The chemical problem here is a mixed surface. Greasy and aromatic side chains lie beside arginines, a histidine and exposed loop backbone, so a binder must fill hydrophobic ground while meeting polar groups. The target is a tetracycline repressor TetR C-terminal domain-containing protein from Micromonospora. The binder is a nanobody, numbered sequentially along its chain. The poses are computed models, and each change in binding is a predictive model's judgement of that variant's interface; nothing here was measured.

Target sequence: MPRDDWKGVVNQILYGLIFTRELDDVAASRMADAMVERQHFVAGPGVYAAAILRARRHRGPLTDEMPTPHGEEGFRAFLELLAAELDARRPWRRTTS

Starting nanobody sequence: EVQLAESGGGLVEPGGSLRLSCAASGRTFSDYAMGWGRQAPGKQRELVATISPDGEVFYVDSVKGRFTISRDNAKNTVYLQMNSLKPEDTAVYYCNAMREIGGVLLLESWGQGTQVTVSS

On the target, Y15, G16 and I18 lie on a helix that runs into a loop holding F19, T20 and R21. A27, R30, M31 and A34 line a second helix, H40 and F41 follow in a loop, and M66, P67 and P69 form another loop at the edge. In the starting model, the binder's CDR2 covers I18 and F19, mainly through T50 and F58. Its long CDR3 crosses the rest: L105 pairs backbone to backbone with target G16, and L106 rests on A34, H40 and F41. This nanobody is the first reference.

## Position 101

The first candidate carries I to S at position 101, in CDR3. It is a much better predicted binder than the reference, and it becomes the new one. I101 makes only marginal contact with target R30, Q39 and H40. S101 hydrogen-bonds to R30 and lies against it. A likely reason is that a small polar side chain suits a charged arginine better than a greasy one does.

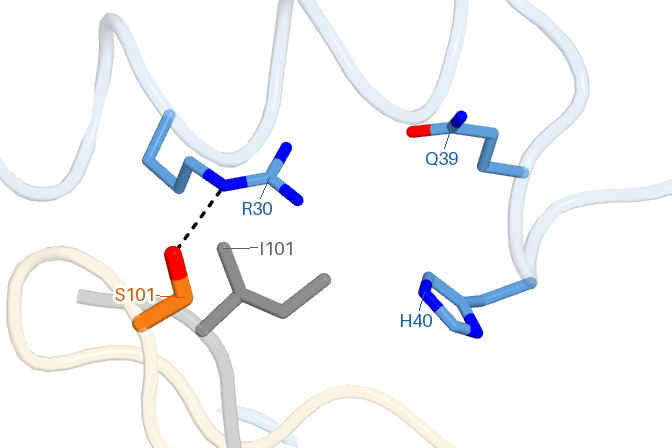
I to S at position 101, with the old side chain in gray, the new one in orange and target residues R30, Q39 and H40 in blue. These views use one predicted model apiece and draw its polar contacts as dashes; the text goes by what most predictions agree on, which may be fewer bonds.

## Position 96

N to F at position 96 changes the start of CDR3. Predicted affinity falls steeply, and the reference stands. N96 hydrogen-bonds to target Y15, whereas the model cannot place F96 with confidence. Phenylalanine is much larger than asparagine and cannot replace its polar side-chain contact, so poor fit is a reasonable inference.

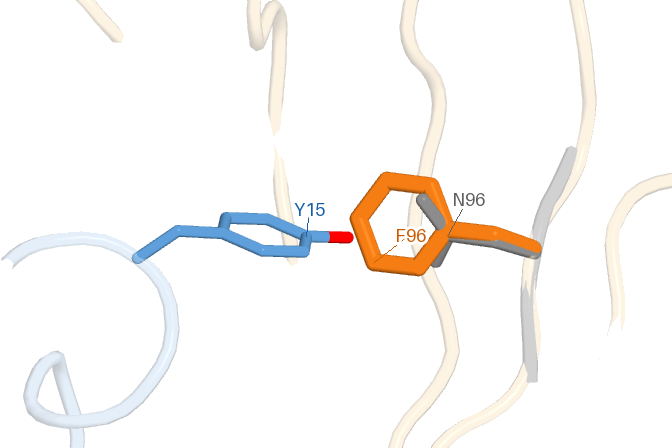
N to F at position 96, the variant laid onto the earlier design's pose, with target Y15.

## Positions 98 and 104

This candidate pairs M to A at position 98 with V to I at position 104, both in CDR3. It ranks higher than the reference, and both mutations are carried forward. A98 still touches target Y15 despite its smaller size. I104 keeps V104's contact with A27 and adds R30 and M31, while L105 and L107 now reach Y15. In exchange, N96 loses its hydrogen bond to Y15 and S101 its packing on R30. Isoleucine's extra bulk probably helps cover the second helix, but the two mutations cannot be credited separately.

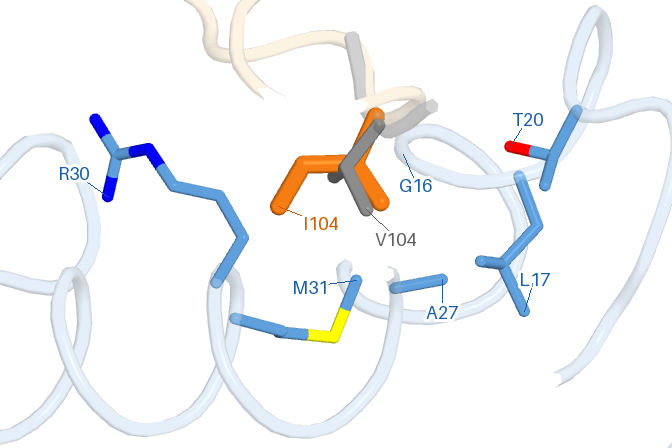
V to I at position 104, beside target G16, L17, T20, A27, R30 and M31.

## Positions 103 and 107

Two CDR3 mutations come together: G to E at position 103 and L to W at position 107. Computed binding goes down, so neither is kept. E103 retains the backbone hydrogen bond to target T20 that G103 makes, and its side chain adds packing on T20 and R21 and a hydrogen bond to R21's backbone. W107 still packs on Y15 and gains a hydrogen bond to that residue's backbone. Meanwhile A98 and L105 lose Y15, and S101 loses its hydrogen bond to R30. The bulk of tryptophan may disturb these neighbors, though the pair leaves the cause unresolved.

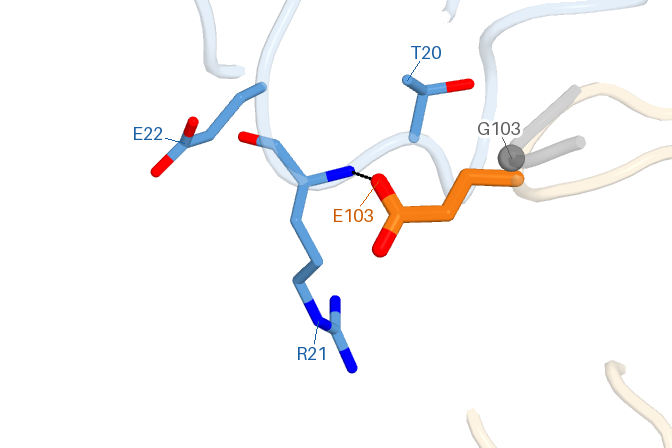
G to E at position 103, near target T20, R21 and E22.

## Positions 54, 101, 103 and 106

Here D to E at position 54, in CDR2, joins three CDR3 mutations: S to I at 101, G to D at 103 and L to Y at 106. Together they make a better predicted binder, and all four enter the reference. E54, like D54, has no steady target contact. I101 gives up the hydrogen bond to target R30 and packs on H40 instead. D103 keeps the backbone bond to T20, and its side chain packs there and bonds to R21's backbone. Y106 exchanges A34 for F41 while holding H40, a plausible match of aromatic with aromatic. F58 gains P69, V60 gains P67, and G102's backbone bonds to R30, but I104 loses R30 and M31. The set cannot say which mutation matters most, or whether I101 is now preferable to S101.

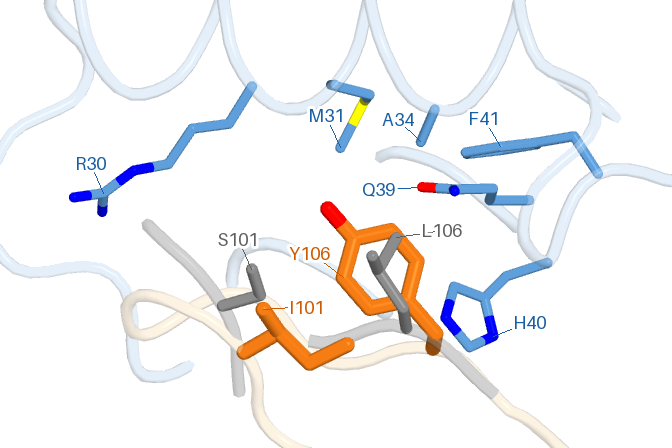
L to Y at position 106 and S to I at position 101, near target R30, M31, A34, Q39, H40 and F41.

## Positions 52, 58, 99 and 102

The next candidate combines S to N at position 52 and F to A at 58, both in CDR2, with R to T at 99 and G to D at 102 in CDR3. It is a poorer predicted binder and is set aside. F58 covers target I18, F19, P67 and P69; A58 keeps only F19 and P67. N52 still packs on F19, T99 touches H40 as faintly as R99 does, and D102 adds packing on R30 to the existing backbone bond. T50 and L105 both lose I18. Alanine is probably too small to fill the space of phenylalanine, although three other mutations share the result.

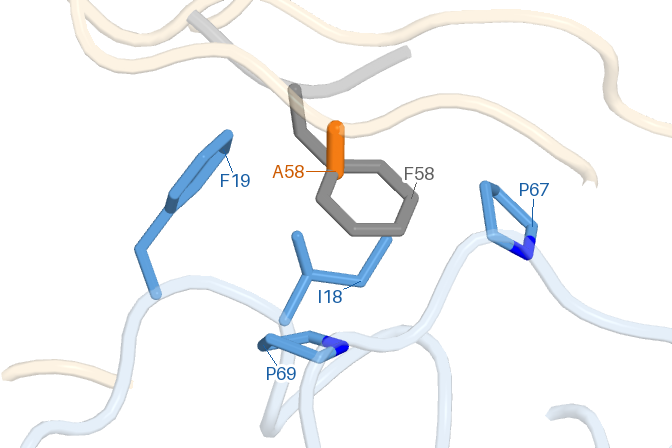
F to A at position 58, with target I18, F19, P67 and P69.

## Positions 58, 100, 105 and 106

F to V at position 58, in CDR2, is combined with E to L at 100, L to I at 105 and Y to M at 106, all in CDR3. The candidate ranks far lower, and the reference is unchanged. V58 holds target I18 but loses F19 and both prolines, as might be expected of a smaller side chain. The other three replacements look sound on paper: L100 gains F19, I105 keeps all of L105's contacts, and M106 adds A34 to H40 and F41. Elsewhere, A98 loses Y15, I101 loses H40 and G102 loses its bond to R30. No single mutation can be blamed.

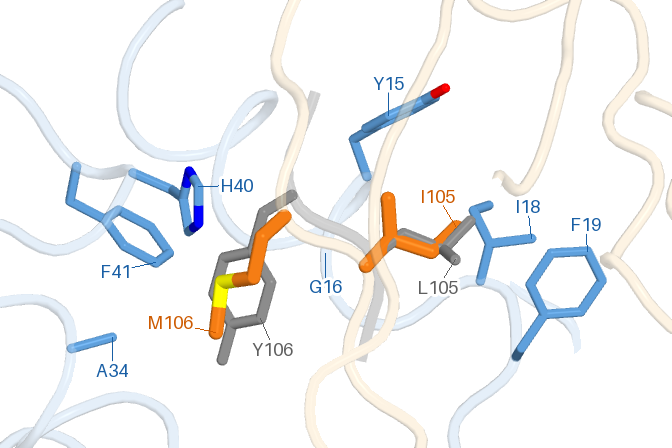
L to I at position 105 and Y to M at position 106, among target Y15, G16, I18, F19, A34, H40 and F41.

## Positions 51, 58, 99 and 103

I to L at position 51 and F to Y at 58 alter CDR2, while R to T at 99 and D to P at 103 alter CDR3. Computed binding drops sharply, and none of the four is kept. Y58 retains target I18 and F19, gains M66 and hydrogen-bonds to P67's backbone, but no longer packs on either proline. P103 keeps a backbone bond to T20 yet loses D103's link to R21, and G102 loses its bond to R30. Position 51 barely touches F19 either way. Proline's rigid backbone may distort the loop, though the grouping prevents a firm conclusion.

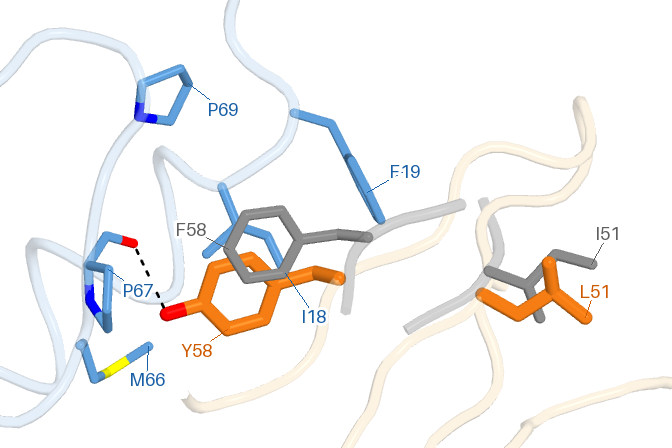
F to Y at position 58 and I to L at position 51, near target I18, F19, M66, P67 and P69.

## Position 103, alanine

D to A at position 103, in CDR3, is tested alone. Predicted affinity is essentially unchanged, and D103 stays in the reference. A103 loses the side chain's packing on target T20 and its hydrogen bond to R21's backbone, but preserves the backbone bond to T20. The aspartate side chain therefore seems to contribute little overall. T50 and L105 also lose I18 without visible cost.

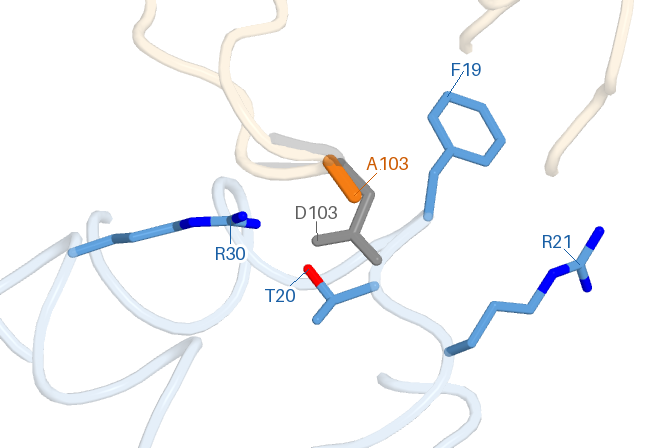
D to A at position 103, with target F19, T20, R21 and R30.

## Positions 51 and 58

Both mutations in this candidate fall in CDR2: I to P at position 51 and F to G at 58. It is a far poorer predicted binder, and the reference remains. P51 grazes target F19 just as I51 does. G58 also only grazes F19, where F58 covers I18, F19, P67 and P69. E56 loses F19 and V60 loses P67. Glycine has no side chain to fill the hydrophobic space, a probable contributor, but proline's effect on the strand is not separated from it.

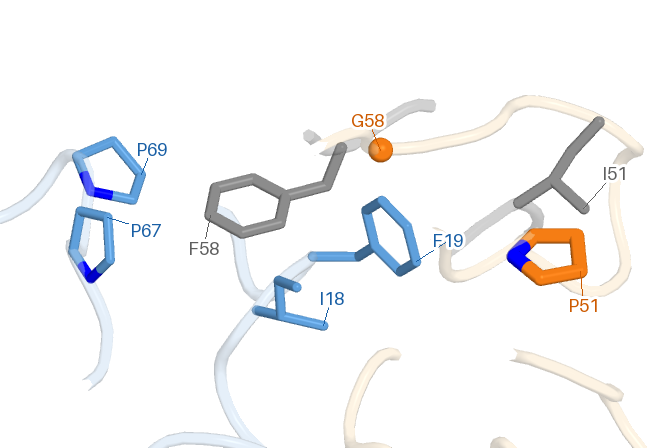
F to G at position 58 and I to P at position 51, with target I18, F19, P67 and P69.

## Position 103, leucine

D to L at position 103 places a greasy side chain at the same CDR3 site. It ranks level with the reference and is not adopted. L103 keeps backbone hydrogen bonding to target T20 and packs on R21, but loses the side-chain bond to R21's backbone. I101 also lets go of H40. The retained backbone contact may explain why such a change in polarity is tolerated.

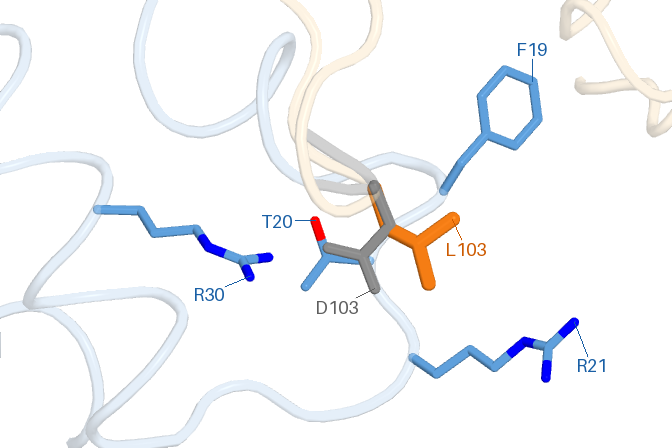
D to L at position 103, with target F19, T20, R21 and R30.

## Position 103, histidine

D to H at position 103 brings an aromatic ring to this site. Again there is no real change in computed binding, and D103 remains. H103 holds the backbone bond to target T20 while losing the side-chain contacts with T20 and R21; I104 gains M31. The ring appears to find no useful partner, but its size does no evident harm.

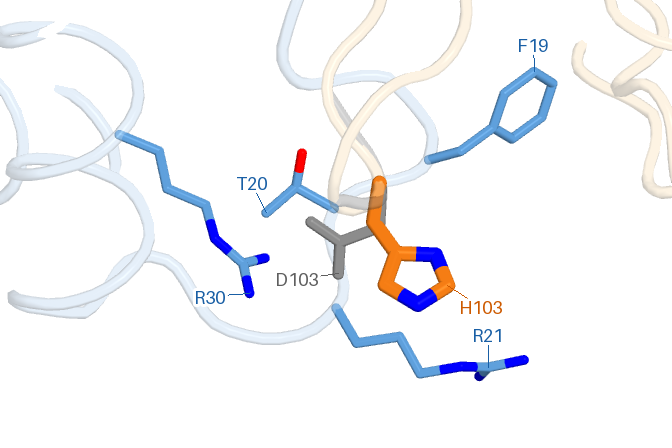
D to H at position 103, near target F19, T20, R21 and R30.

## Position 57

V to T at position 57, in CDR2, replaces a greasy side chain with a polar one of similar size. The candidate performs on a par with the reference, which keeps V57. Both residues only brush target F19, so a small effect is unsurprising. T50 and L105 lose their packing on I18, again without a predicted penalty.

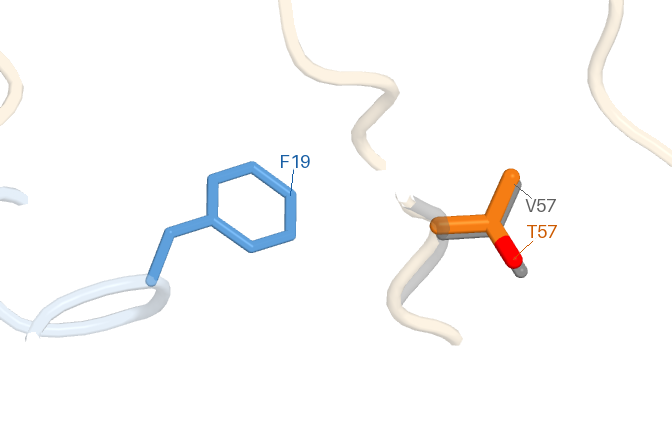
V to T at position 57, with target F19.

## Positions 32 and 58

Y to L at position 32, in CDR1, accompanies F to K at 58, in CDR2. Predicted affinity falls heavily, and neither mutation is retained. Position 32 has no steady target contact before or after. K58 keeps target F19 but loses I18, P67 and P69, and V60 loses P67. A charged lysine is a likely mismatch for this hydrophobic patch. L47 gains I18 and N96 regains its bond to Y15, but these do not offset the damage. Y32L may still contribute.

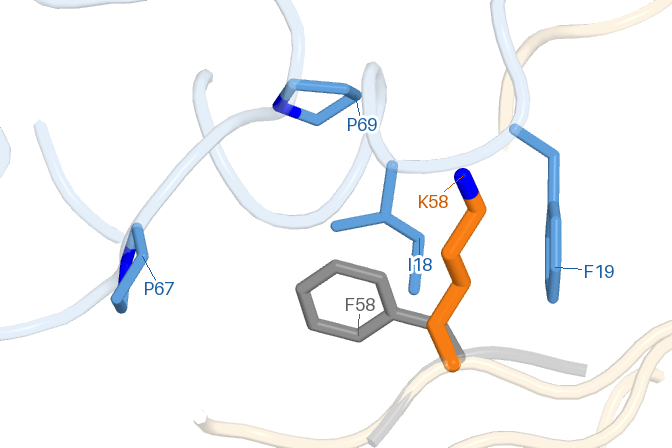
F to K at position 58, with target I18, F19, P67 and P69.

## Positions 101, 102, 103 and 105

Four neighboring CDR3 mutations are made at once: I to N at position 101, G to Q at 102, D to L at 103 and L to R at 105. The result is a much poorer predicted binder, and the reference holds. None of the new residues is placed with confidence, so L105's broad packing on target Y15, G16, I18 and F19, its backbone pairing with G16, and the backbone bonds to T20 and R30 all disappear from the model. D103L alone is neutral, which shifts suspicion to the other mutations or the combination. Charged arginine in L105's greasy setting is one plausible fault.

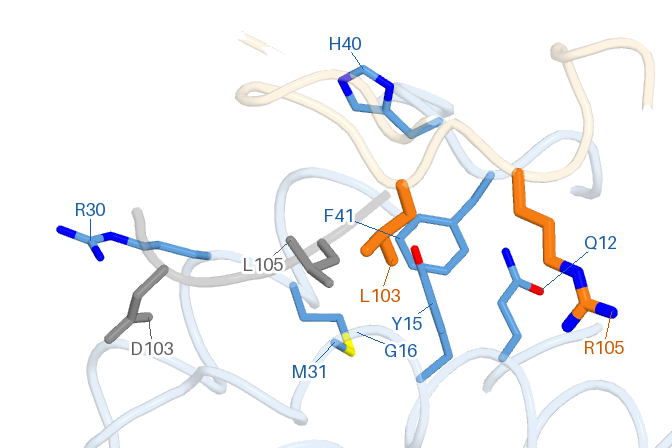
D to L at position 103 and L to R at position 105, the variant laid onto the earlier design's pose, with target Q12, Y15, G16, R30, M31, H40 and F41.

## Positions 51, 103, 104 and 106

I to V at position 51, in CDR2, joins D to Y at 103, I to G at 104 and Y to D at 106, in CDR3. Computed binding goes down by a wide margin, and all four are dropped. Y103 leaves target T20 and R21 for R30, M31, A34, H40 and F41. D106 hydrogen-bonds to H40 but loses F41. G104 barely touches G16 and gives up A27, consistent with its missing side chain. V51 changes little, while L47 loses Y15 and G102 its bond to R30. The individual costs remain unknown.

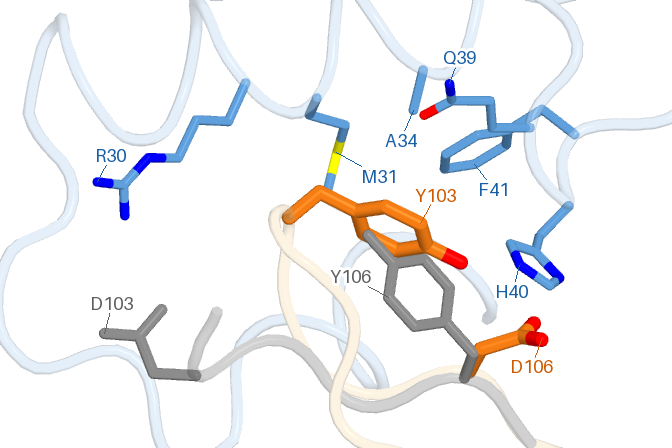
D to Y at position 103 and Y to D at position 106, the old binder laid onto the new pose, with target R30, M31, A34, Q39, H40 and F41.

## Positions 57, 99, 105 and 106

V to R at position 57, in CDR2, is grouped with R to S at 99, L to V at 105 and Y to I at 106, in CDR3. This candidate ranks far below the reference and is rejected. V105 keeps target Y15, G16 and the backbone pairing but loses I18 and F19, as its shorter side chain would suggest. I106 still covers H40 and F41, R57 loses the faint touch on F19, and S99 behaves like R99. D103 forms a salt bridge with R30, yet G102 loses its backbone bond there. The new charge pairing does not rescue the set.

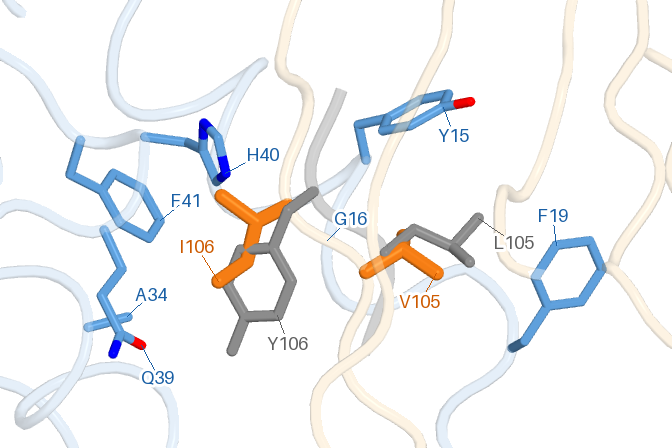
L to V at position 105 and Y to I at position 106, near target Y15, G16, F19, A34, Q39, H40 and F41.

## Position 106

Y to Q at position 106, in CDR3, is made alone. It is a far poorer predicted binder, so Y106 stays. Q106 keeps target H40 but loses F41. I101 also loses H40, and G102 loses its backbone bond to R30. Glutamine has no aromatic ring to set against F41, a likely part of the large loss.

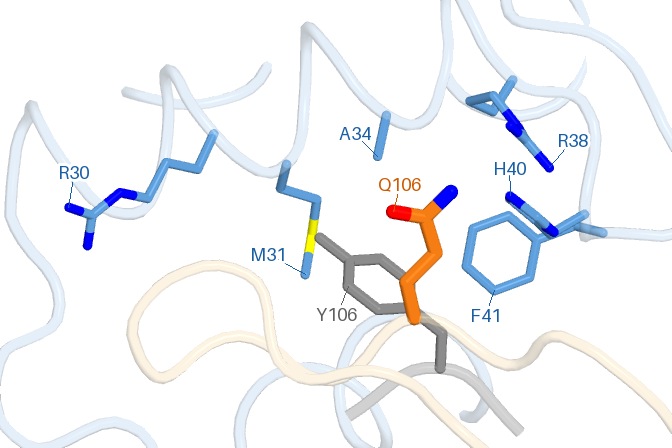
Y to Q at position 106, with target R30, M31, A34, R38, H40 and F41.

The reference left standing is the best design overall, and ranks far above the starting nanobody. It carries D54E, M98A, G103D, V104I and L106Y, with isoleucine back at position 101.

Final nanobody sequence: EVQLAESGGGLVEPGGSLRLSCAASGRTFSDYAMGWGRQAPGKQRELVATISPEGEVFYVDSVKGRFTISRDNAKNTVYLQMNSLKPEDTAVYYCNAAREIGDILYLESWGQGTQVTVSS

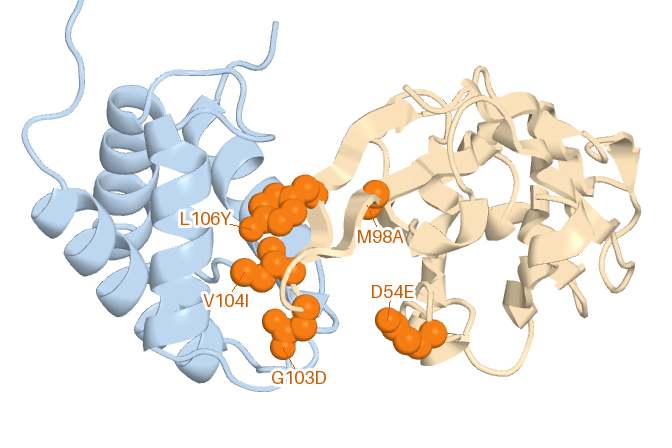
The whole final complex, with the target in pale blue, the binder in pale orange and the side chains that differ from the start as orange spheres.

## What this target wants from a binder

The predictions favor a large aromatic side chain at binder position 106, set against target H40 and F41. Replacing Y106 with glutamine alone is very costly, and the aspartate, methionine and isoleucine versions also fail, though in groups. At position 58 they favor phenylalanine over I18, F19, P67 and P69. Alanine, valine, glycine, lysine and even tyrosine all appear in poorer candidates, but never alone, so that lesson is strong in pattern and unproven in isolation.

Leucine at 105 is favored for its packing on Y15, G16, I18 and F19 and its backbone pairing with G16; its replacements also come only in failing groups. Isoleucine at 104 belongs to an improved pair, and glycine there to a failed set. Position 96 should avoid phenylalanine, while small alanine at 98 is acceptable within a successful pair.

Position 103 is permissive: aspartate, alanine, leucine and histidine rank alike, all keeping the backbone bond to T20. Proline and tyrosine occur there only in failed groups. Position 101 depends on context, since serine helps greatly early on and isoleucine returns within a later improvement. The predictions advise against trading broad hydrophobic cover for an isolated polar contact, and against disturbing the CDR3 backbone around G102, whose lost bond to R30 accompanies several of the largest declines.